Researcher: The target is ScpB, a subunit of the SMC-Scp complex from Leptotrichiaceae: MKSDLEAILFISKESISLLELSSFFKVNEDEMKKVIEELVLEYKDKGINVCFENDEVFLKTNALKGEVIKNFFTPELKLRKLSKSAFEVLAVIAYKGPITKSEIEEIRSSGADHIIPILLEKKLIYVSGKKKALGNPNLYEVTQDFYAYLGIKDKEELLEFDKSNWLVKRKDEDENK

The starting design is a 68-residue minibinder: MSDDDREFLRAFREEFDERAALFAFLGAEDEDDDDGEFDDPAEEARYEEAQEAFKELIVELIRRFARR

This is the structural model for those sequences.
């Protein structure tokens, strides 16, 4: 029964109610709860946890594994397909974001209609909001993936970046760990 | 829109054009779906060099033009 429950939970895309499980296995809810709670305990320290909340059972990745999962599945940035114009738009957004397409085009004195979808697809920029102006146009900002590409934590680090100070700070912080 | 905004872009274009051969490793046409992998270690090193140069360019220009 416990092994069967593991297989059912692995395949499921959604949580399963205690009532459904007790009905399927033809046991009362107390017996079903005991098996579920044993499984929760057995998975406590594994990379996957069994969760039992509000009489529903589901699998979840262990919260302590968030960093390794992020590092494995972080998309590779695809910067090789960017034209000079795409780098210009990206630079303008990094400098002036949050910014609208019209504001980008005004700075560049040329269109950005074809470029913005490419930058969105490559996850270098995202829609961070809408401007309160005619048409409620999208506001664009550079993504966390863009900062990761640069080896920078966030926008505040970008604005305070000093090449020589940045390099020294990183070495000192590694030593302190 | 300010004069600083147009000067930012002009400075970016000038620096980018001066190092066009290096930045070509960032803007190279993608031949297939195998993006971001380099079979040649020398090309991987050039990509990393281009990445660092682009980072330095962006940070330098933003710092220069964010101050009035």

How does it sit?

Modeller: Mostly through its first and third helices. Binder F8, L9, F12, F16, F54, I58 and I62 cover a largely hydrophobic surface around target F87, A91 and Y95. Binder D5, R13 and D17 form salt bridges with target K96, E88 and K84. All structures and binding outcomes here are computed, not measured.

Researcher: The first trial is R13→W + F38→Y. Besides pairing with target E88, R13 lies near the like-charged target R108, while loop residue F38 touches target R80. Does predicted binding rise, fall or hold?

Modeller: It falls sharply, with no reliable placement for the binder. Tryptophan cannot replace the salt bridge and may be too bulky, though the new tyrosine could share the blame. The start remains the working design.

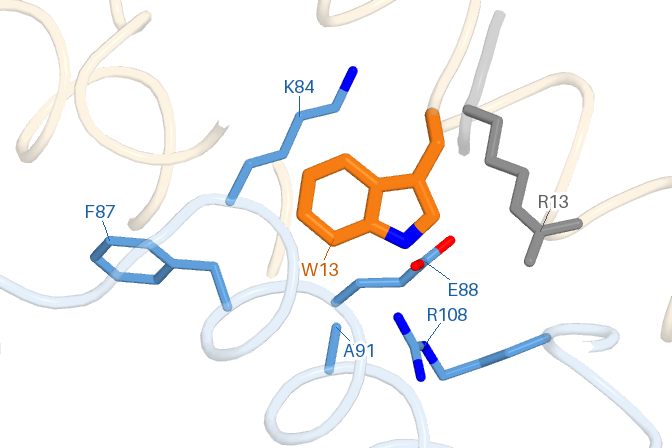
R13→W near target K84, F87, E88, A91 and R108, with the old side chain gray, the new one orange and target residues blue. Only one of the repeated predictions is pictured each time, with dashes for its possible hydrogen bonds; the text counts only contacts that most of the models share.

Researcher: M1 rests against target E106 and I107, and R67, at the end of helix 3, has no steady partner. Would M1→P + R67→N make the binder better?

Modeller: Probably, yes, by prediction. P1 keeps the same neighbours and N67 grazes target L159. Helix 3 also gains contacts, from K55 to target Y149 and from I58 and V59 to target L150. Closer seating of that helix may explain the gain, though neither change is isolated. Both enter the working design.

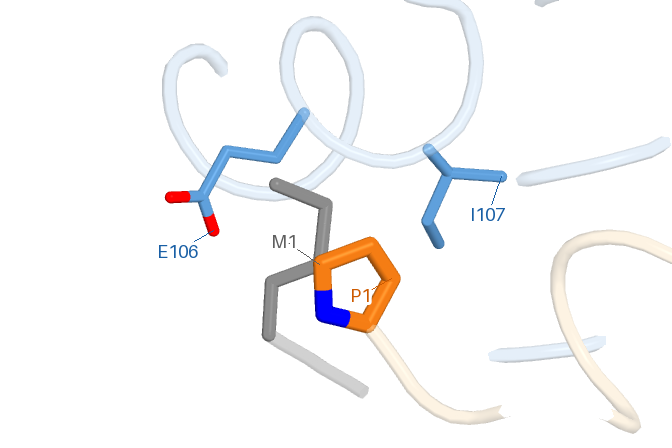
M1→P beside target E106 and I107.

Researcher: Suppose it acquires D5→E + F65→Y. D5 touches target K96 and I107, and F65, in helix 3, meets target Y95. Which way does binding move?

Modeller: Probably nowhere; the prediction stays flat. E5 retains the contacts and salt bridge. Y65 still meets target Y95 and adds a hydrogen bond through its own backbone. Both changes preserve the basic chemistry, which may be why little happens. Neither is adopted.

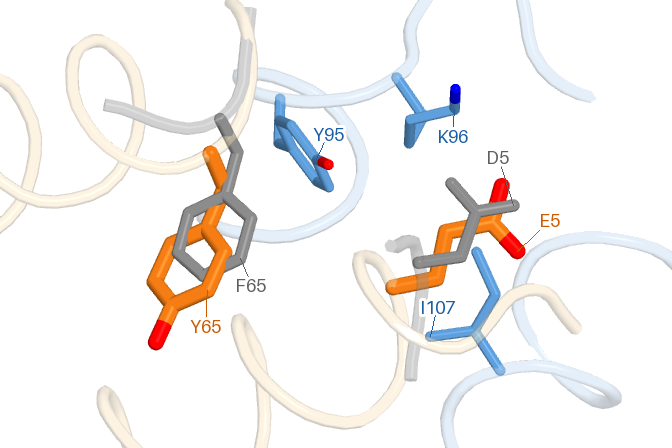
D5→E and F65→Y with target Y95, K96 and I107.

Researcher: Next is D5→E + F16→M. D5 pairs with target K96, and F16, in helix 1, lies against target K84 and F87. Is this expected to keep, gain or lose binding?

Modeller: It is likely to lose binding, so the working design stands. E5 keeps its partners, but M16 reaches only target K84, the pose shifts, and I58 leaves target L150. Since D5→E just appeared in a neutral pair, I suspect the methionine, which lacks the ring's broad, rigid surface.

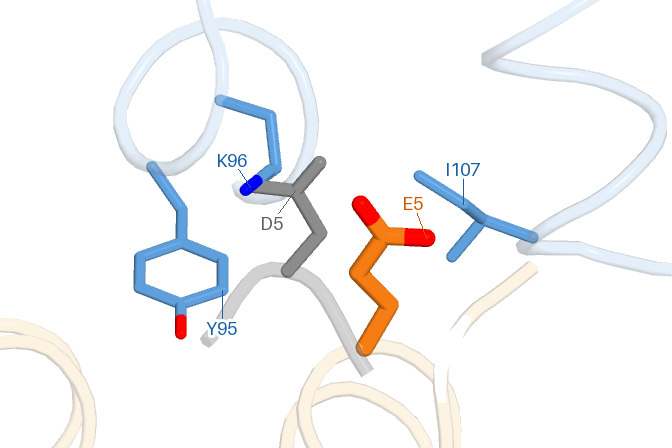
D5→E near target Y95, K96 and I107.

Researcher: Would you keep or drop R13→M + F54→Y? R13 bridges to target E88 and now also hydrogen-bonds to the backbone of target R108. F54, in helix 3, touches target L79, F87 and L90.

Modeller: Drop it; predicted binding suffers badly and no dependable pose emerges. Methionine supplies neither of arginine's polar interactions, and tyrosine brings a hydroxyl into hydrophobic surroundings. Either could be responsible, although this is another severe loss involving R13.

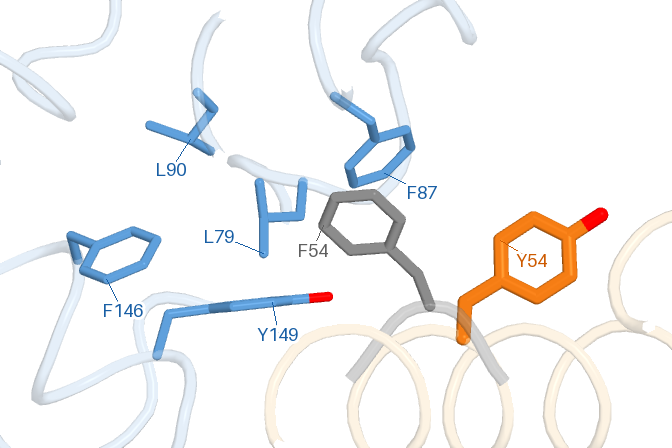
F54→Y among target L79, F87, L90, F146 and Y149.

Researcher: Consider D5→E + F54→A, with D5 paired to target K96 and F54 against that same hydrophobic group. Is it beneficial, detrimental or neutral?

Modeller: Beneficial in the prediction, and both changes join the working design. E5 keeps its contacts, while A54 touches only target F87. The pose shifts: D4 gains a hydrogen bond to target Y95, and L26 reaches target S83. Meanwhile F16 leaves target F87, D17 loses its salt bridge, and L26 loses a backbone hydrogen bond to target K81. Removing the ring may let the binder settle differently, but the alanine is not tested alone. Evidently F16 can lose its F87 contact in an improved design.

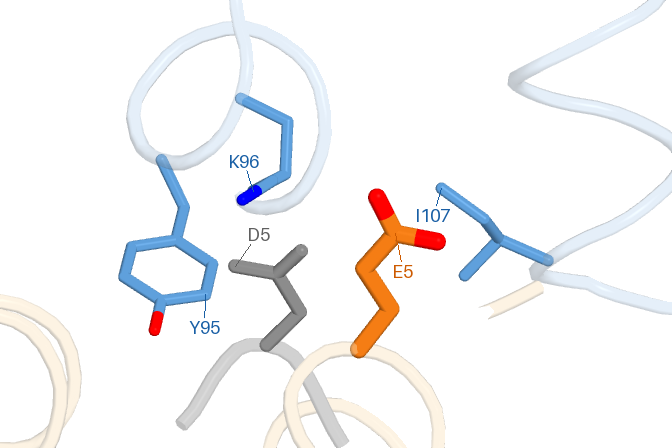
D5→E alongside target Y95, K96 and I107.

Researcher: L9, in helix 1, sits against target E88, I107 and R108, and loop residue D33 forms a salt bridge with target K81. Does L9→N + D33→Y raise, lower or preserve predicted binding?

Modeller: It lowers it greatly, leaving no trustworthy pose, and is discarded. Asparagine is probably a poor substitute for leucine's nonpolar surface against target I107. The loop also trades a charge for a bulky ring, so the cause is uncertain.

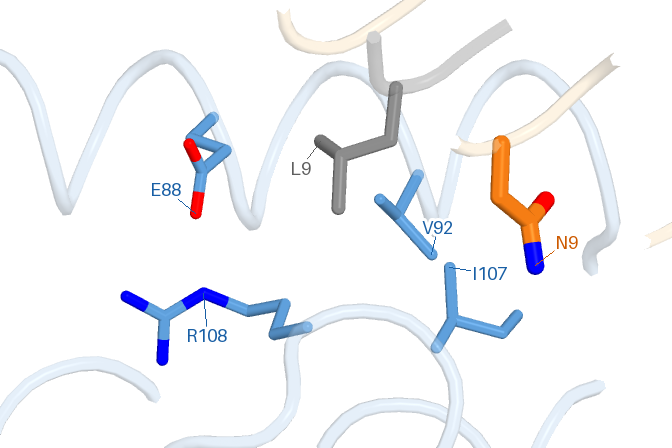
L9→N laid onto the earlier design's pose, with target E88, V92, I107 and R108.

Researcher: E52 and E56 are in helix 3, neither with a steady target contact. Would E52→D + E56→I improve the binder?

Modeller: Probably not; predicted binding looks unchanged, and the working design stays. Neither new residue finds a lasting partner. Q51 picks up target K81, L82 and F87, while Y47 and K55 lose hydrogen bonds to the target's backbone. Those exchanges may simply cancel.

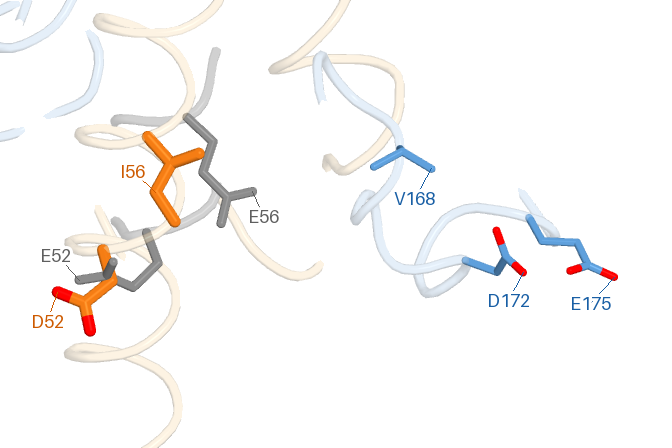
E52→D and E56→I with target V168, D172 and E175.

Researcher: In helix 3, I58 touches target A91 and F65 touches target Y95. With I58→E + F65→M, which direction would binding take?

Modeller: Steeply downward in the prediction, with no convincing complex, so both are rejected. Glutamate would put a charge against a small nonpolar residue, where shedding water is costly. That seems the likelier cause, but losing the ring at 65 may contribute.

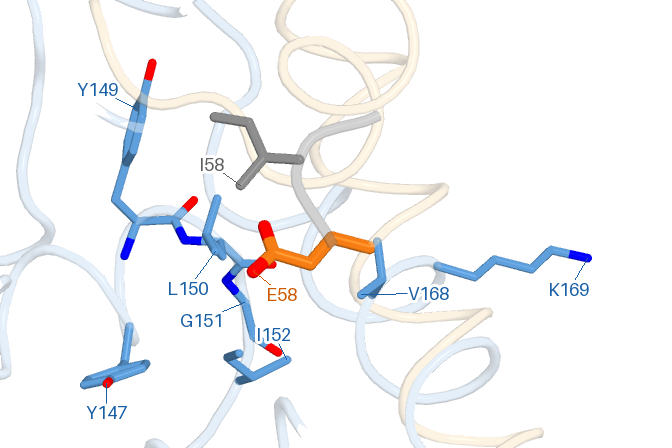
I58→E laid onto the earlier design's pose, with target Y147, Y149, L150, G151, I152, V168 and K169.

Researcher: Early in helix 1, D4 hydrogen-bonds to target Y95 and E5 pairs with target K96. Should D4→N + E5→A keep, gain or lose binding?

Modeller: It is expected to keep it. N4 preserves the hydrogen bond, and A5 still touches target K96 and I107 without the salt bridge. L9 gains target V92 as P1 loses target I107. The charge pair therefore looks dispensable, perhaps because water competes for it. The working design is unchanged.

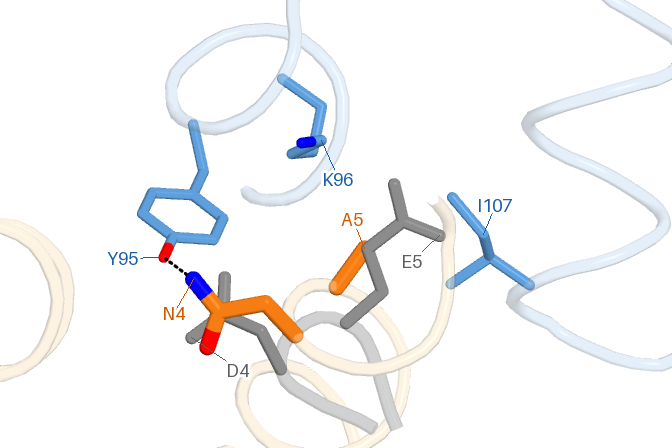
E5→A and D4→N near target Y95, K96 and I107.

Researcher: Keep or drop D33→S + Y47→H? D33 pairs with target K81. Y47 touches target R80 and K81 and hydrogen-bonds to the backbone of target R80 and L82.

Modeller: Either way; predicted binding doesn't shift, and it is not carried forward. S33 has no steady contact and H47 retains only target K81. K55 loses its hydrogen bond to target Y149, but E44 takes over the K81 salt bridge and Q51 bonds to target L82's backbone. Neighbours seem able to compensate here, so losing D33's charge is unlikely to explain the L9→N + D33→Y result alone.

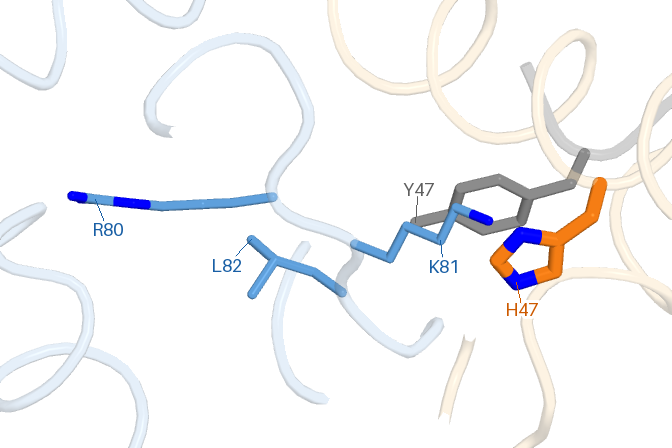
Y47→H beside target R80, K81 and L82.

Researcher: F8, in helix 1, lies against target A91 and Y95, while loop residue D30 only brushes target K81 and L82. Which label fits F8→Y + D30→Y: beneficial, detrimental or neutral?

Modeller: Strongly detrimental by prediction, with no credible pose, so it is set aside. A hydroxyl at 8 may not fit the snug hydrophobic contact, or a ring at 30 may crowd the target's loop. The pair cannot distinguish these explanations.

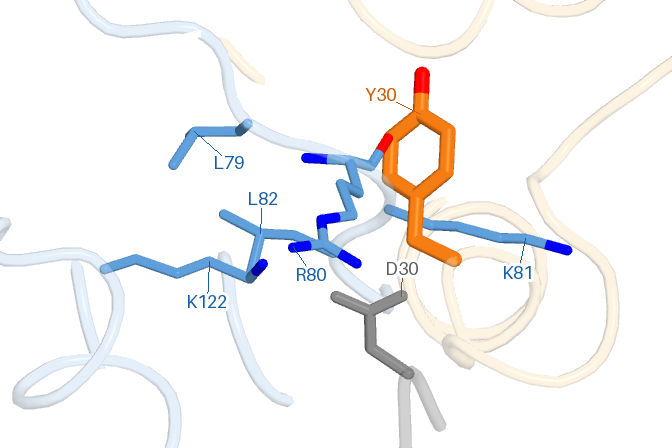
D30→Y laid onto the earlier design's pose, with target L79, R80, K81, L82 and K122.

Researcher: In the binder's acidic loop, E31 has no steady partner and D34 skims target R80. Does E31→Q + D34→E raise, lower or preserve binding?

Modeller: It is predicted to preserve it. Q31 just reaches target S83, and E34 grazes target K81. Mild changes at such marginal contacts presumably have little to add or remove. The working design stays.

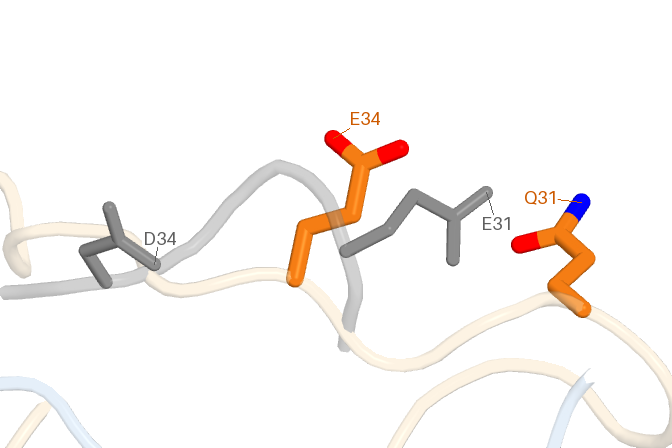
D34→E and E31→Q, with the old binder laid onto the new pose and no target residue near enough to draw.

Researcher: Would D30→E + I62→V make a better binder? D30 lightly touches target K81 and L82, and I62, in helix 3, nestles against target A94, Y95 and L158.

Modeller: Probably, yes; the prediction improves and both enter the working design. E30 has no steady contact, while V62 keeps isoleucine's partners. R63 gains target L159, and D4 lets go of target Y95. The smaller valine may seat the helix end more comfortably, but the contacts don't establish which change helps.

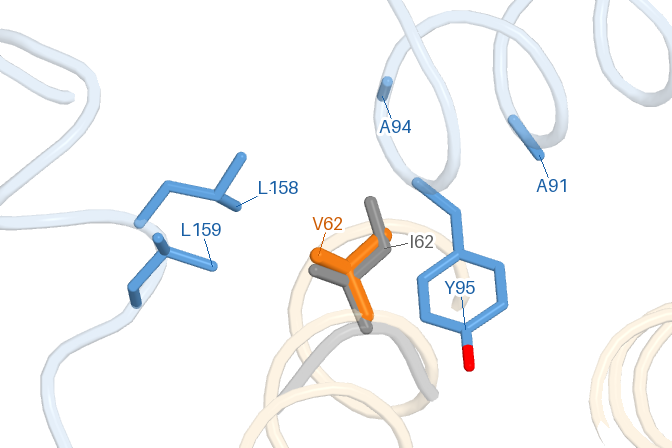
I62→V among target A91, A94, Y95, L158 and L159.

Researcher: Loop residue G27 skims target S83 and K84, and Q51, in helix 3, hydrogen-bonds to target Y149. Where would G27→P + Q51→T move binding?

Modeller: Probably nowhere; modelled binding is level, so neither is retained. P27 contacts target L82 and S83 and forms a backbone hydrogen bond with target K84. E30 bonds to target S83 and E29 to target S85. T51 switches to target F87, and L26 leaves target S83. Extra hydrogen bonds along this edge bring no evident net gain.

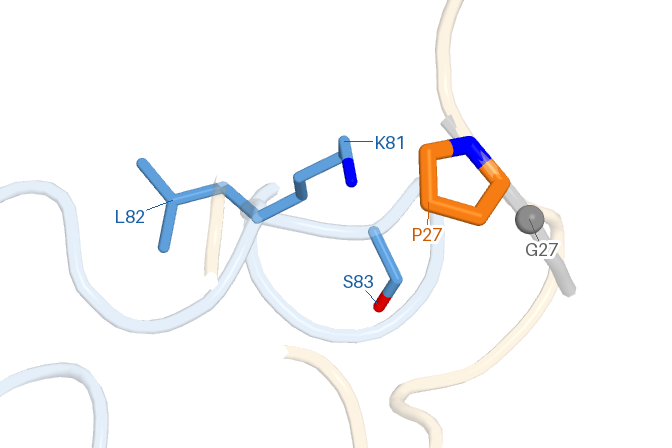
G27→P near target K81, L82 and S83.

Researcher: Is E5→D + L26→A expected to keep, gain or lose binding? E5 pairs with target K96, and L26, in helix 2, covers target S83, K84 and F87.

Modeller: It is likely to lose binding, and is not adopted. D5 keeps the salt bridge, but A26 has no steady contact. F38 leaves target K81 and Q51 trades target Y149 for K81 and L82, while D17 regains its bridge to target K84. Position 5 has tolerated other residues, so the missing leucine bulk is the likelier cause.

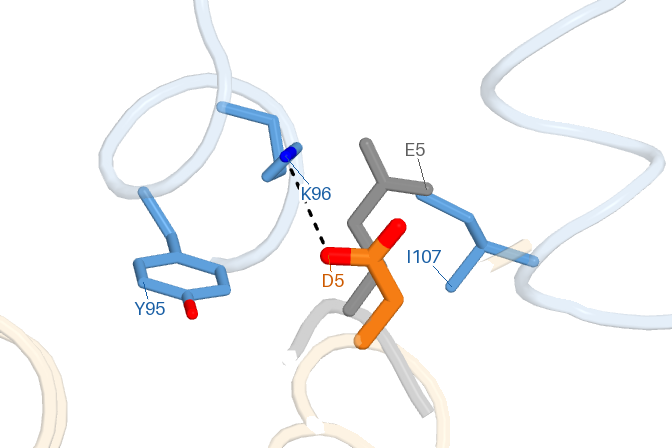
E5→D with target Y95, K96 and I107.

Researcher: Would you keep or drop Q51→T + V59→I? Q51 bonds to target Y149, and V59, further along helix 3, touches target L150 and L158.

Modeller: Either way; predicted binding holds steady. T51 again moves to target F87, and I59 keeps valine's partners, suggesting room for either branched side chain. The working design stays.

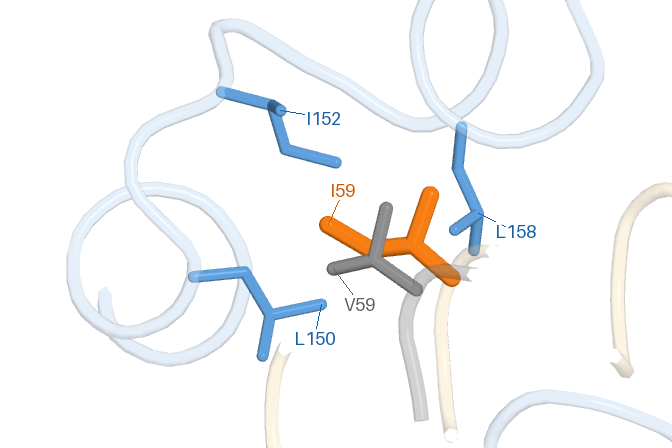
V59→I beside target L150, I152 and L158.

Researcher: Which design comes out best overall?

Modeller: The one carrying M1→P + D5→E + D30→E + F54→A + I62→V + R67→N. It has a confidently modelled interface and far better predicted binding than the start: PSDDEREFLRAFREEFDERAALFAFLGAEEEDDDDGEFDDPAEEARYEEAQEAAKELIVELVRRFANR

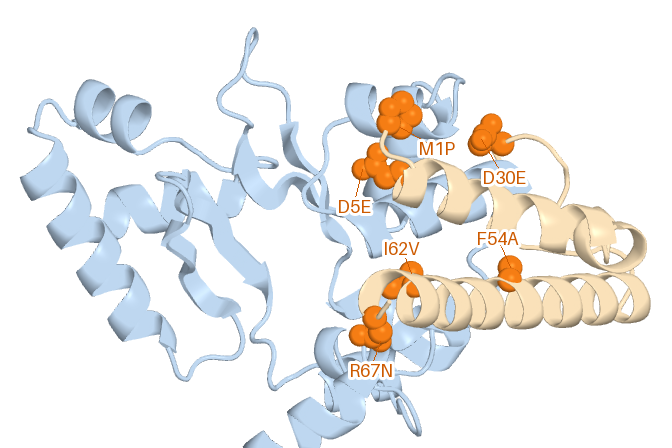
The final complex, with the target pale blue, the binder pale orange and side chains that differ from the start as orange spheres.

Researcher: What does this target want from a binder?

Modeller: The predictions favor hydrophobic coverage of target F87, A91, Y95 and I107, extending to L150 and L158. The binder supplies it with phenylalanines at 8, 12 and 16, leucines at 9 and 26, isoleucine at 58, valine or isoleucine at 59, and an aromatic ring at 65. Smaller side chains, alanine at 54 and valine at 62, feature in improved designs. Arginine at 13 appears worth keeping for target E88 and the R108 backbone, and the final R63 and N67 hydrogen-bond to the target's backbone across E157 to E160.

The predictions are more forgiving at binder positions 4, 5, 52 and 56, and of mild changes in the acidic loop. They argue against polar or charged substitutions at 8, 9, 54 and 58, replacing R13 or F16, shrinking L26, and tyrosines in the loop. Because every change comes paired with another, these individual preferences remain inferences.